Target, flagellar basal body rod protein FlgB from Eubacteriales: MFFDSKTLNALEAGVSATWQQQQLHLQNMANVSTPGYKAKSMVFEEVLAGTKPTGTYKAEIVERTDTQVRADGNNVDSDVESMELYKAYVQYSMLMDKVSGEFKNYQTVLNSSIK

Starting minibinder: SAEILRPILEKQQKYIDKLRPWVAFLEEQAAAGGGEADPLRRRFERRLKSSEEQYAELEKIFEKIERRQ

Predicted starting complex, target first:
């Protein structure tokens, strides 16, 4: 009657990663005026078994290179960082909603089995 | 801007508010002899604690961004 611990593990890993992603973009935004600061982002790449997708992803933190570097060396673009923050927030929210759904299913099964 | 940060804070608070009764439910199941409920309770209790810490971090960063804007 217990929801799959592998599912919970995957959901918690995703929640943690998308939370870290939100913090990363918030840190970039907080450093929009810091001379020499380079914005960082988290990318997720699917792990392959040979040429086949595994459905498992790894996270890497990379320096952003697709924005203009200003005279002080800073490359933070507030509009870009706000959009990336929003995307990370949406992903985090979807994963937390899935955790909520799994917990509700667990409660329902337990309550039904008491009969 | 404040328009994007406010919803993020509100959503985090909403999850904190969900996690508390879930931990309480699992405590009750563990006390009733549900052997697998206590490991889950510990996991969700850690999630609750980290979510509260994350909220405090969000508030600090939000204030810094607003002052620099």
């Amino acid at each position: 009657m217990f929801f799959d611990s592998k599912t919970l593990n995957a959901l918690e890993a995703g929640v943690s990663a998308t939370w870290q992603q939100q913090q990363l973009h918030l840190q970039n935004m907080a450093n929009v005026s810091t001379p020499g600061y380079k914005a960082k982002s988290m990318v997720f790449e699917e792990v392959l078994a040979g040429t086949k997708p595994t459905g498992t992803y790894k996270a890497e933190i990379v320096e952003r290179t697709d924005t203009q570097v200003r005279a002080d060396g800073n490359n933070v673009d507030s509009d870009v960082e706000s959009m990336e923050l929003y995307k990370a927030y949406v992903q985090y929210s979807m994963l937390m909603d899935k955790v909520s759904g799994e917990f509700k299913n667990y409660q329902t099964v337990l309550n039904s089995s008491i009969k | 801007s404040a328009e994007i940060l406010r919803p993020i804070l509100e959503k985090q608070q909403k999850y904190i508010d969900k996690l508390r009764p879930w931990v309480a439910f699992l405590e009750e199941q563990a006390a009733a002899g549900g052997g697998e409920a206590d490991p889950l309770r510990r996991r969700f209790e850690r999630r609750l604690k980290s979510s509260e810490e994350q909220y405090a971090e969000l508030e600090k960063i939000f204030e810094k961004i607003e002052r620099r804007q």

All structures and binding effects here were computed, not measured, and reflect a prediction model's judgment of the interface.

## Design 1

The binder received leucine in place of Ile8, methionine in place of Tyr15, tyrosine in place of Phe44 and valine in place of Arg47. Predicted affinity fell. No reliable pose emerged. Phe44 had sat against target Phe3, Leu8 and Phe103, where a hydroxyl may fit poorly, and valine could not reproduce Arg47's hydrogen bond to target Ser16.

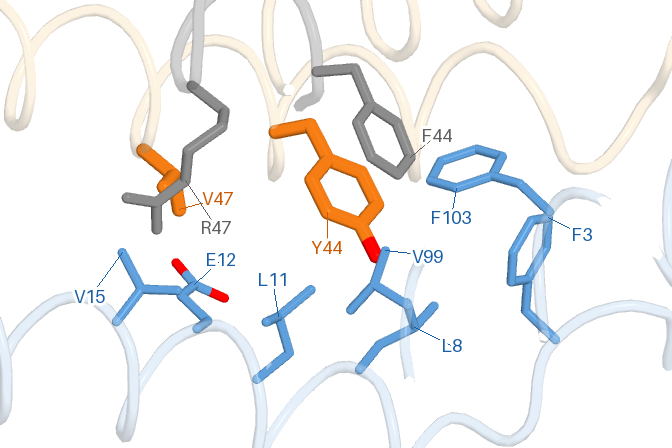
Binder edits at 44 and 47 (old side chains gray, new orange) beside target Phe3, Leu8 and Phe103 (blue). Throughout, dashed lines are the polar contacts of just the one model drawn; only those that persist from model to model count as bonds in the text.

## Design 2

With arginine in place of Ile4 and alanine in place of Lys18, the binder was predicted to bind worse. Its placement was uncertain. Charge may have disturbed Ile4's hydrophobic site on target Leu85 and Tyr86, while alanine lacked Lys18's means of bonding to target Ser100.

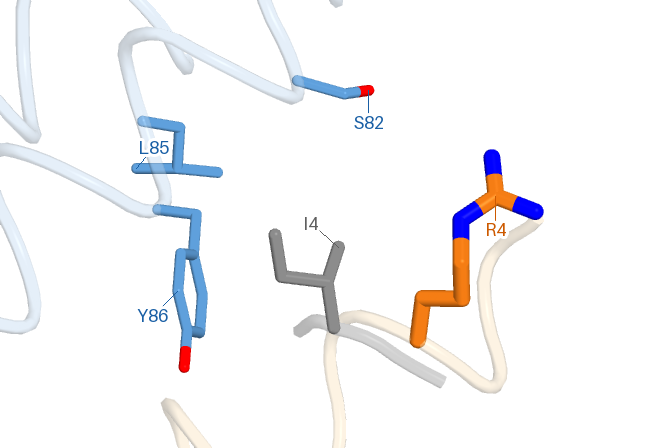
Arginine in place of Ile4, near target Leu85 and Tyr86.

## Design 3

Tyrosine in place of Pro7 and tryptophan in place of Gln54 were expected to reduce affinity. Pro7 had only grazed target Tyr89, whereas Gln54 had rested on target Trp19. The larger rings may have caused crowding, but no dependable pose showed it.

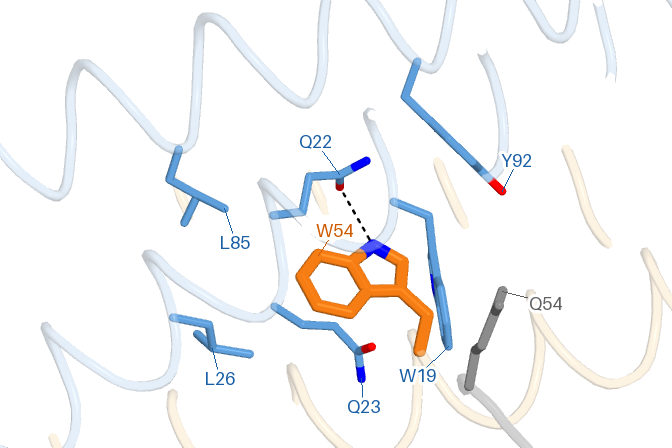
Tryptophan in place of Gln54, near target Trp19, Gln22 and Tyr92.

## Design 4

Asparagine went in place of Lys18 and leucine in place of Glu36. Predicted affinity fell, leaving the pose unresolved. Glu36 had no lasting target contact, so disruption of Lys18's bond to target Ser100 was one possible cause.

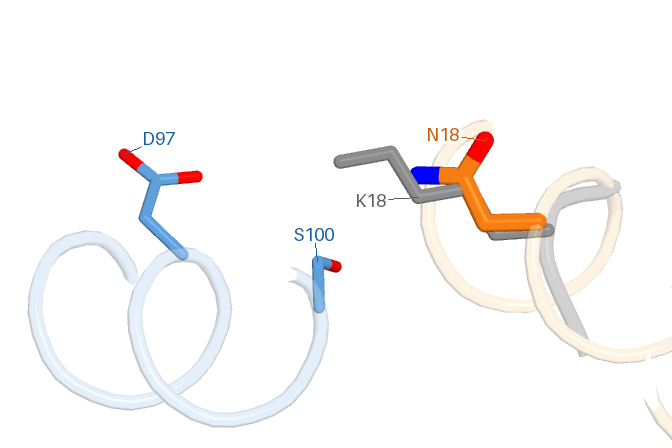
Asparagine in place of Lys18, near target Asp97 and Ser100.

## Design 5

Tryptophan in place of Leu5 and glycine in place of Tyr15 lowered predicted affinity sharply. The old residues had covered target Leu26 and Met96, respectively. The new pose was uncertain, but glycine offers no side chain for packing and may have loosened the first helix.

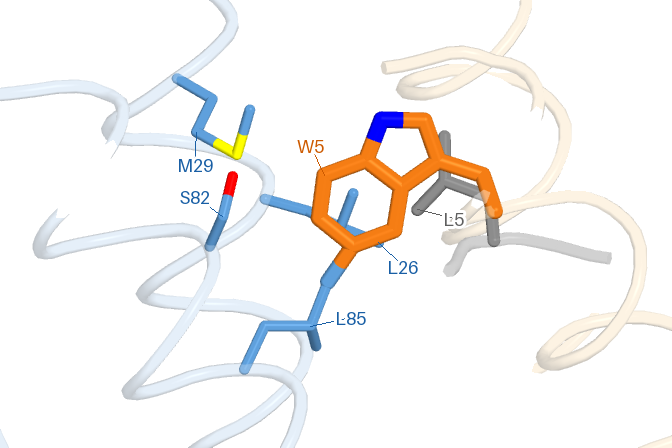
Tryptophan in place of Leu5, near target Leu26 and Leu85.

## Design 6

Carrying phenylalanine in place of Trp22 and asparagine in place of Glu57, the binder was predicted to bind far better and became the working design. The smaller ring kept target Phe103 and exchanged Val99 and Ser100 for Tyr106 and Gln107. Asn57 lost glutamate's hydrogen bond to target Gln23.

Nearby, binder Leu19 reached target Phe103, and binder Phe25 and Gln29 reached target Asn111, although Lys18 released target Ser100. This repacking may explain the gain, but neither edit was tested alone.

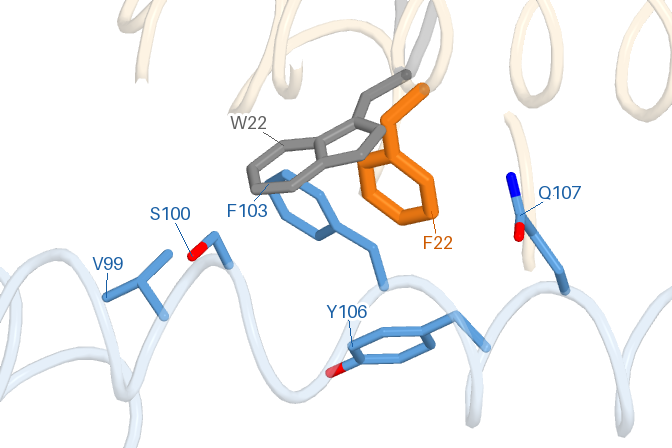
Phenylalanine in place of Trp22, near target Phe103, Tyr106 and Gln107.

## Design 7

The edits were valine in place of Ile4, arginine in place of Lys11, tyrosine in place of Leu19 and alanine in place of Arg43. Predicted affinity fell steeply, with no trustworthy pose. Removing Arg43's salt bridge to target Glu12 and hydrogen bond to Asn9 may have hurt, as may enlarging Leu19 against target Phe103.

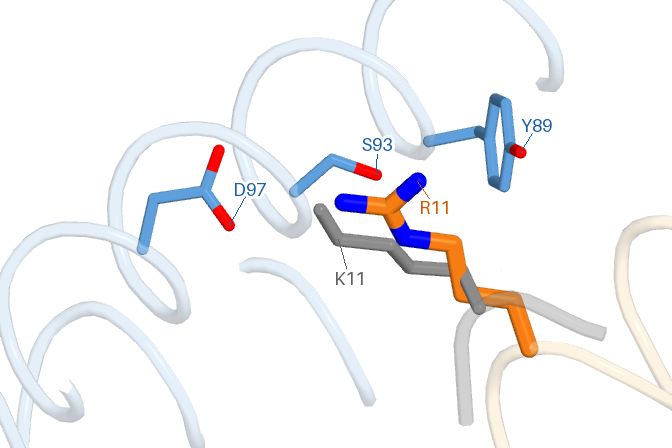
Arginine in place of Lys11, near target Tyr89, Ser93 and Asp97.

## Design 8

Tryptophan in place of Phe25 and leucine in place of Gln54 were expected to enhance affinity, and both were kept. In a shifted pose, Trp25 retained target Gln107 and Leu110, while Leu54 added target Gln22 and Tyr92 to the Trp19 contact. A nonpolar side chain plausibly suited those aromatic neighbours. Binder Gln12 also gained packing against target Tyr92.

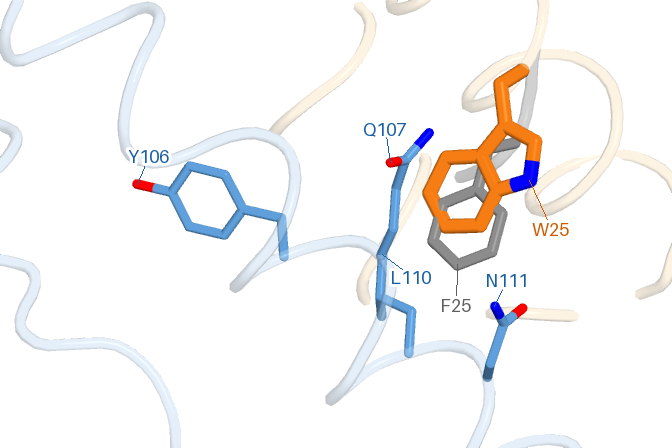
Tryptophan in place of Phe25, near target Gln107 and Leu110.

## Design 9

This design had valine in place of Gln12, arginine in place of Tyr15, valine in place of Leu54 and histidine in place of Arg68. It was predicted to bind far worse and could not be placed reliably. Likely costs included Gln12's side-chain hydrogen bonds to target Tyr89 and Tyr92, and Leu54's longer nonpolar reach. Arg68 had been peripheral.

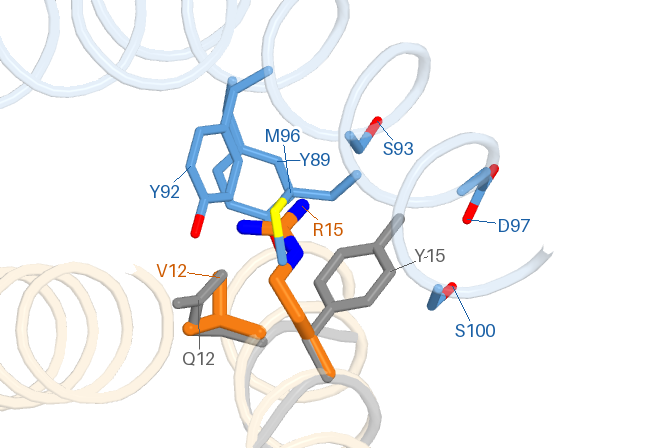
Binder Arg15 and Val12, laid onto the earlier pose, near target Tyr89, Tyr92 and Met96.

## Design 10

The second helix took serine in place of Arg43, valine in place of Arg47, aspartate in place of Ile61 and methionine in place of Ile65. A large fall in predicted affinity followed, without a credible pose. The short replacements probably forfeited the arginines' bonds to target Asn9, Glu12 and Ser16. Aspartate also put charge where Ile61 had met target Leu26, Met29 and Ala30.

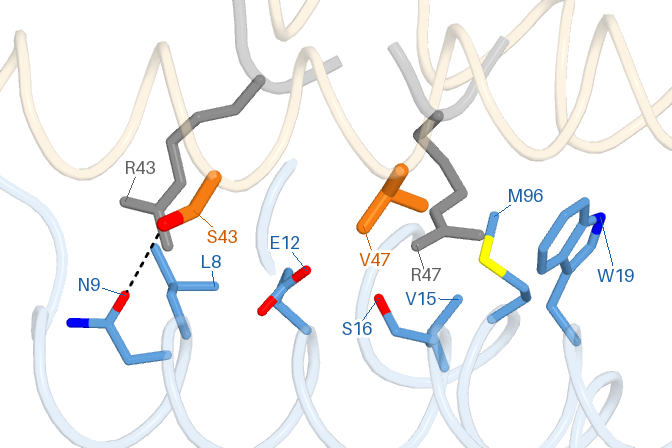
Binder Val47 and Ser43 replacing arginines, near target Asn9, Glu12 and Ser16.

## Design 11

Valine in place of Tyr15, leucine in place of Gln29, serine in place of Glu36 and phenylalanine in place of Leu40 were expected to reduce affinity greatly. The binder adopted a different pose. Val15 met target Tyr89 and Tyr92, without tyrosine's hydrogen bonds to Ser93 and Asp97. Position 40 moved from target Phe3 and Tyr106 to Leu8, Glu12 and Phe103. The rearrangement obscured individual effects.

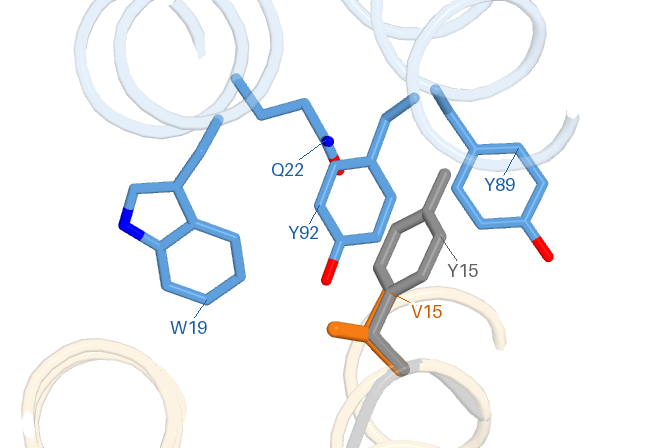
Valine in place of Tyr15, near target Tyr89 and Tyr92, with the old binder laid onto the new pose.

## Design 12

With arginine in place of both Phe22 and Leu54, predicted affinity dropped sharply. The pose shifted, and Arg22 kept target Phe103 and bonded to Ser100 but left Tyr106 and Gln107. Arg54 stayed on target Trp19 and traded packing on Tyr92 for a hydrogen bond. The new bonds may not have repaid the cost of partly burying charge.

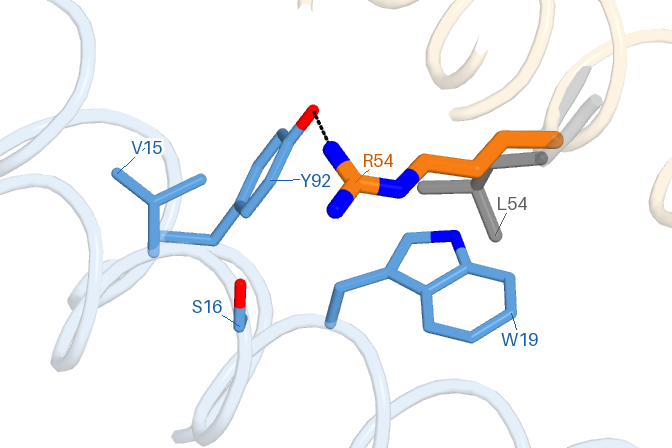
Arginine in place of Leu54, near target Trp19 and Tyr92, with the old binder laid onto the new pose.

## Design 13

Given tryptophan in place of Leu5 and leucine in place of Ser51, the binder was predicted to bind worse. Both formerly marginal positions gained packing, Trp5 with target Ser82 and Leu85, and Leu51 with target Met96. However, binder Lys11, Gln12 and Arg47 lost packing on target Tyr89, Tyr92 and Met96, respectively, suggesting that the bulk displaced useful contacts.

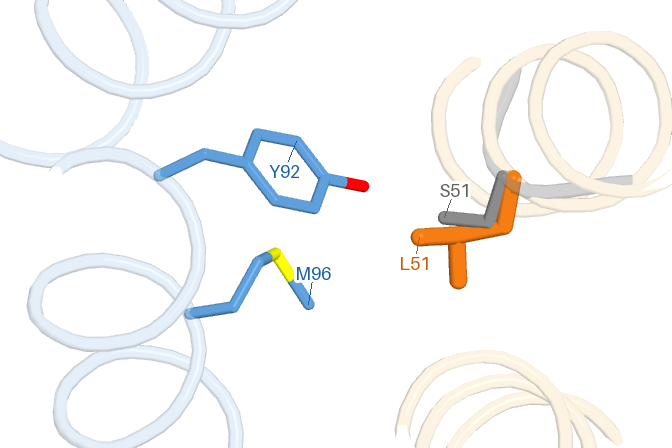
Leucine in place of Ser51, near target Tyr92 and Met96.

## Design 14

Histidine in place of Gln12 and tyrosine in place of Arg47 cut predicted affinity substantially. His12 bonded to target Gln22 instead of Tyr89 and Tyr92. Tyr47 lay against target Glu12 and Val99, abandoning Val15, Met96 and the Ser16 hydrogen bond. A new salt bridge from binder Arg46 to target Glu12 apparently did not compensate.

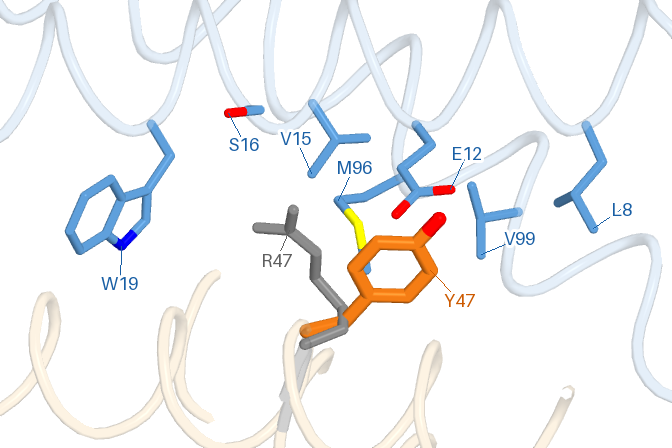
Tyrosine in place of Arg47, near target Glu12, Ser16 and Val99.

## Design 15

The binder received arginine in place of Lys11, isoleucine in place of Tyr15, glutamate in place of Phe22 and alanine in place of Ser50. Predicted affinity rose, and all four entered the working design.

Arg11 kept target Tyr89 but lost the Asp97 salt bridge, and Ile15 touched only target Met96. Glu22 bonded to target Ser100 while staying against Phe103, and Ala50 preserved serine's contacts with target Trp19. Binder Leu19 moved onto target Met96 and Trp25 gained target Phe103. That nonpolar packing may have helped, though the contacts did not clearly explain the gain.

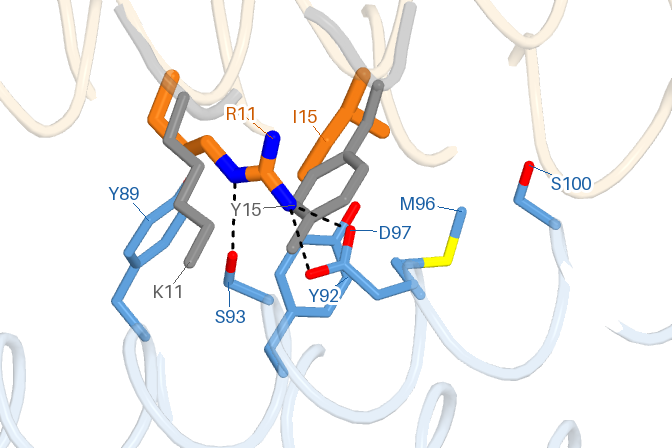
Binder edits to Ile15 and Arg11, near target Tyr89, Met96 and Asp97.

## Design 16

Asparagine in place of Gln12, tyrosine in place of Glu22, glutamate in place of Pro39 and threonine in place of Leu58 left predicted affinity about level, and were not kept. Asn12 lost glutamine's hydrogen bonds, Tyr22 rested on target Ser100 and Phe103, Thr58 lost target Leu85, and Glu39 made no steady contact. New packing by binder Ile4 and Ile8 on target Ser82 and Leu85 may have offset the losses.

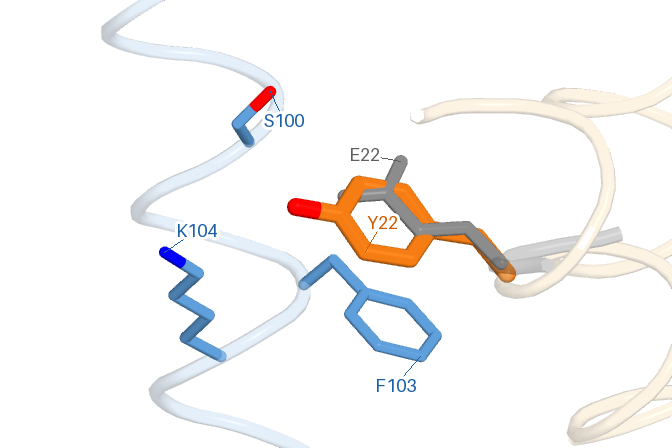
Tyrosine in place of Glu22, near target Ser100 and Phe103.

## What the predictions favor

Design 15 was the best overall, combining the edits of designs 6, 8 and 15, and was predicted to bind far better than the start.

Final sequence: SAEILRPILERQQKIIDKLRPEVAWLEEQAAAGGGEADPLRRRFERRLKASEELYANLEKIFEKIERRQ

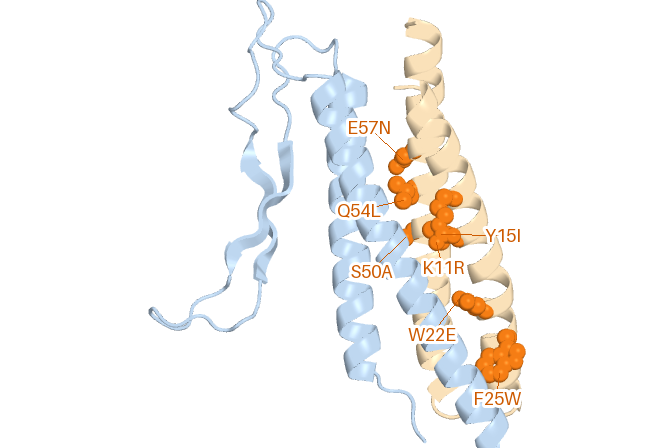
The final complex, with the target pale blue, the binder pale orange and side chains differing from the start as orange spheres.

Because edits always came in groups, preferences at single positions are inferences. On the binder's first helix, the predictions favor nonpolar Ile4 and Ile8 by target Tyr86, Ile15 and Leu19 on target Met96, and Trp25 and Leu26 on target Phe103 and Tyr106. Binder Gln12 supplies hydrogen bonds to target Tyr89 and Tyr92, although one design held level without them. Position 22 accommodated phenylalanine, tyrosine or glutamate against target Phe103.

On the second helix, they favor long, charged Arg43 and Arg47 reaching target Asn9, Glu12 and Ser16, with Phe44 on target Phe103, Leu54 by target Trp19 and Tyr92, and Leu58 and Ile61 on target Leu26. They disfavor designs that replace those arginines, add bulk at 5 and 51, put glycine at 15, or introduce charge at 4, 54 or 61.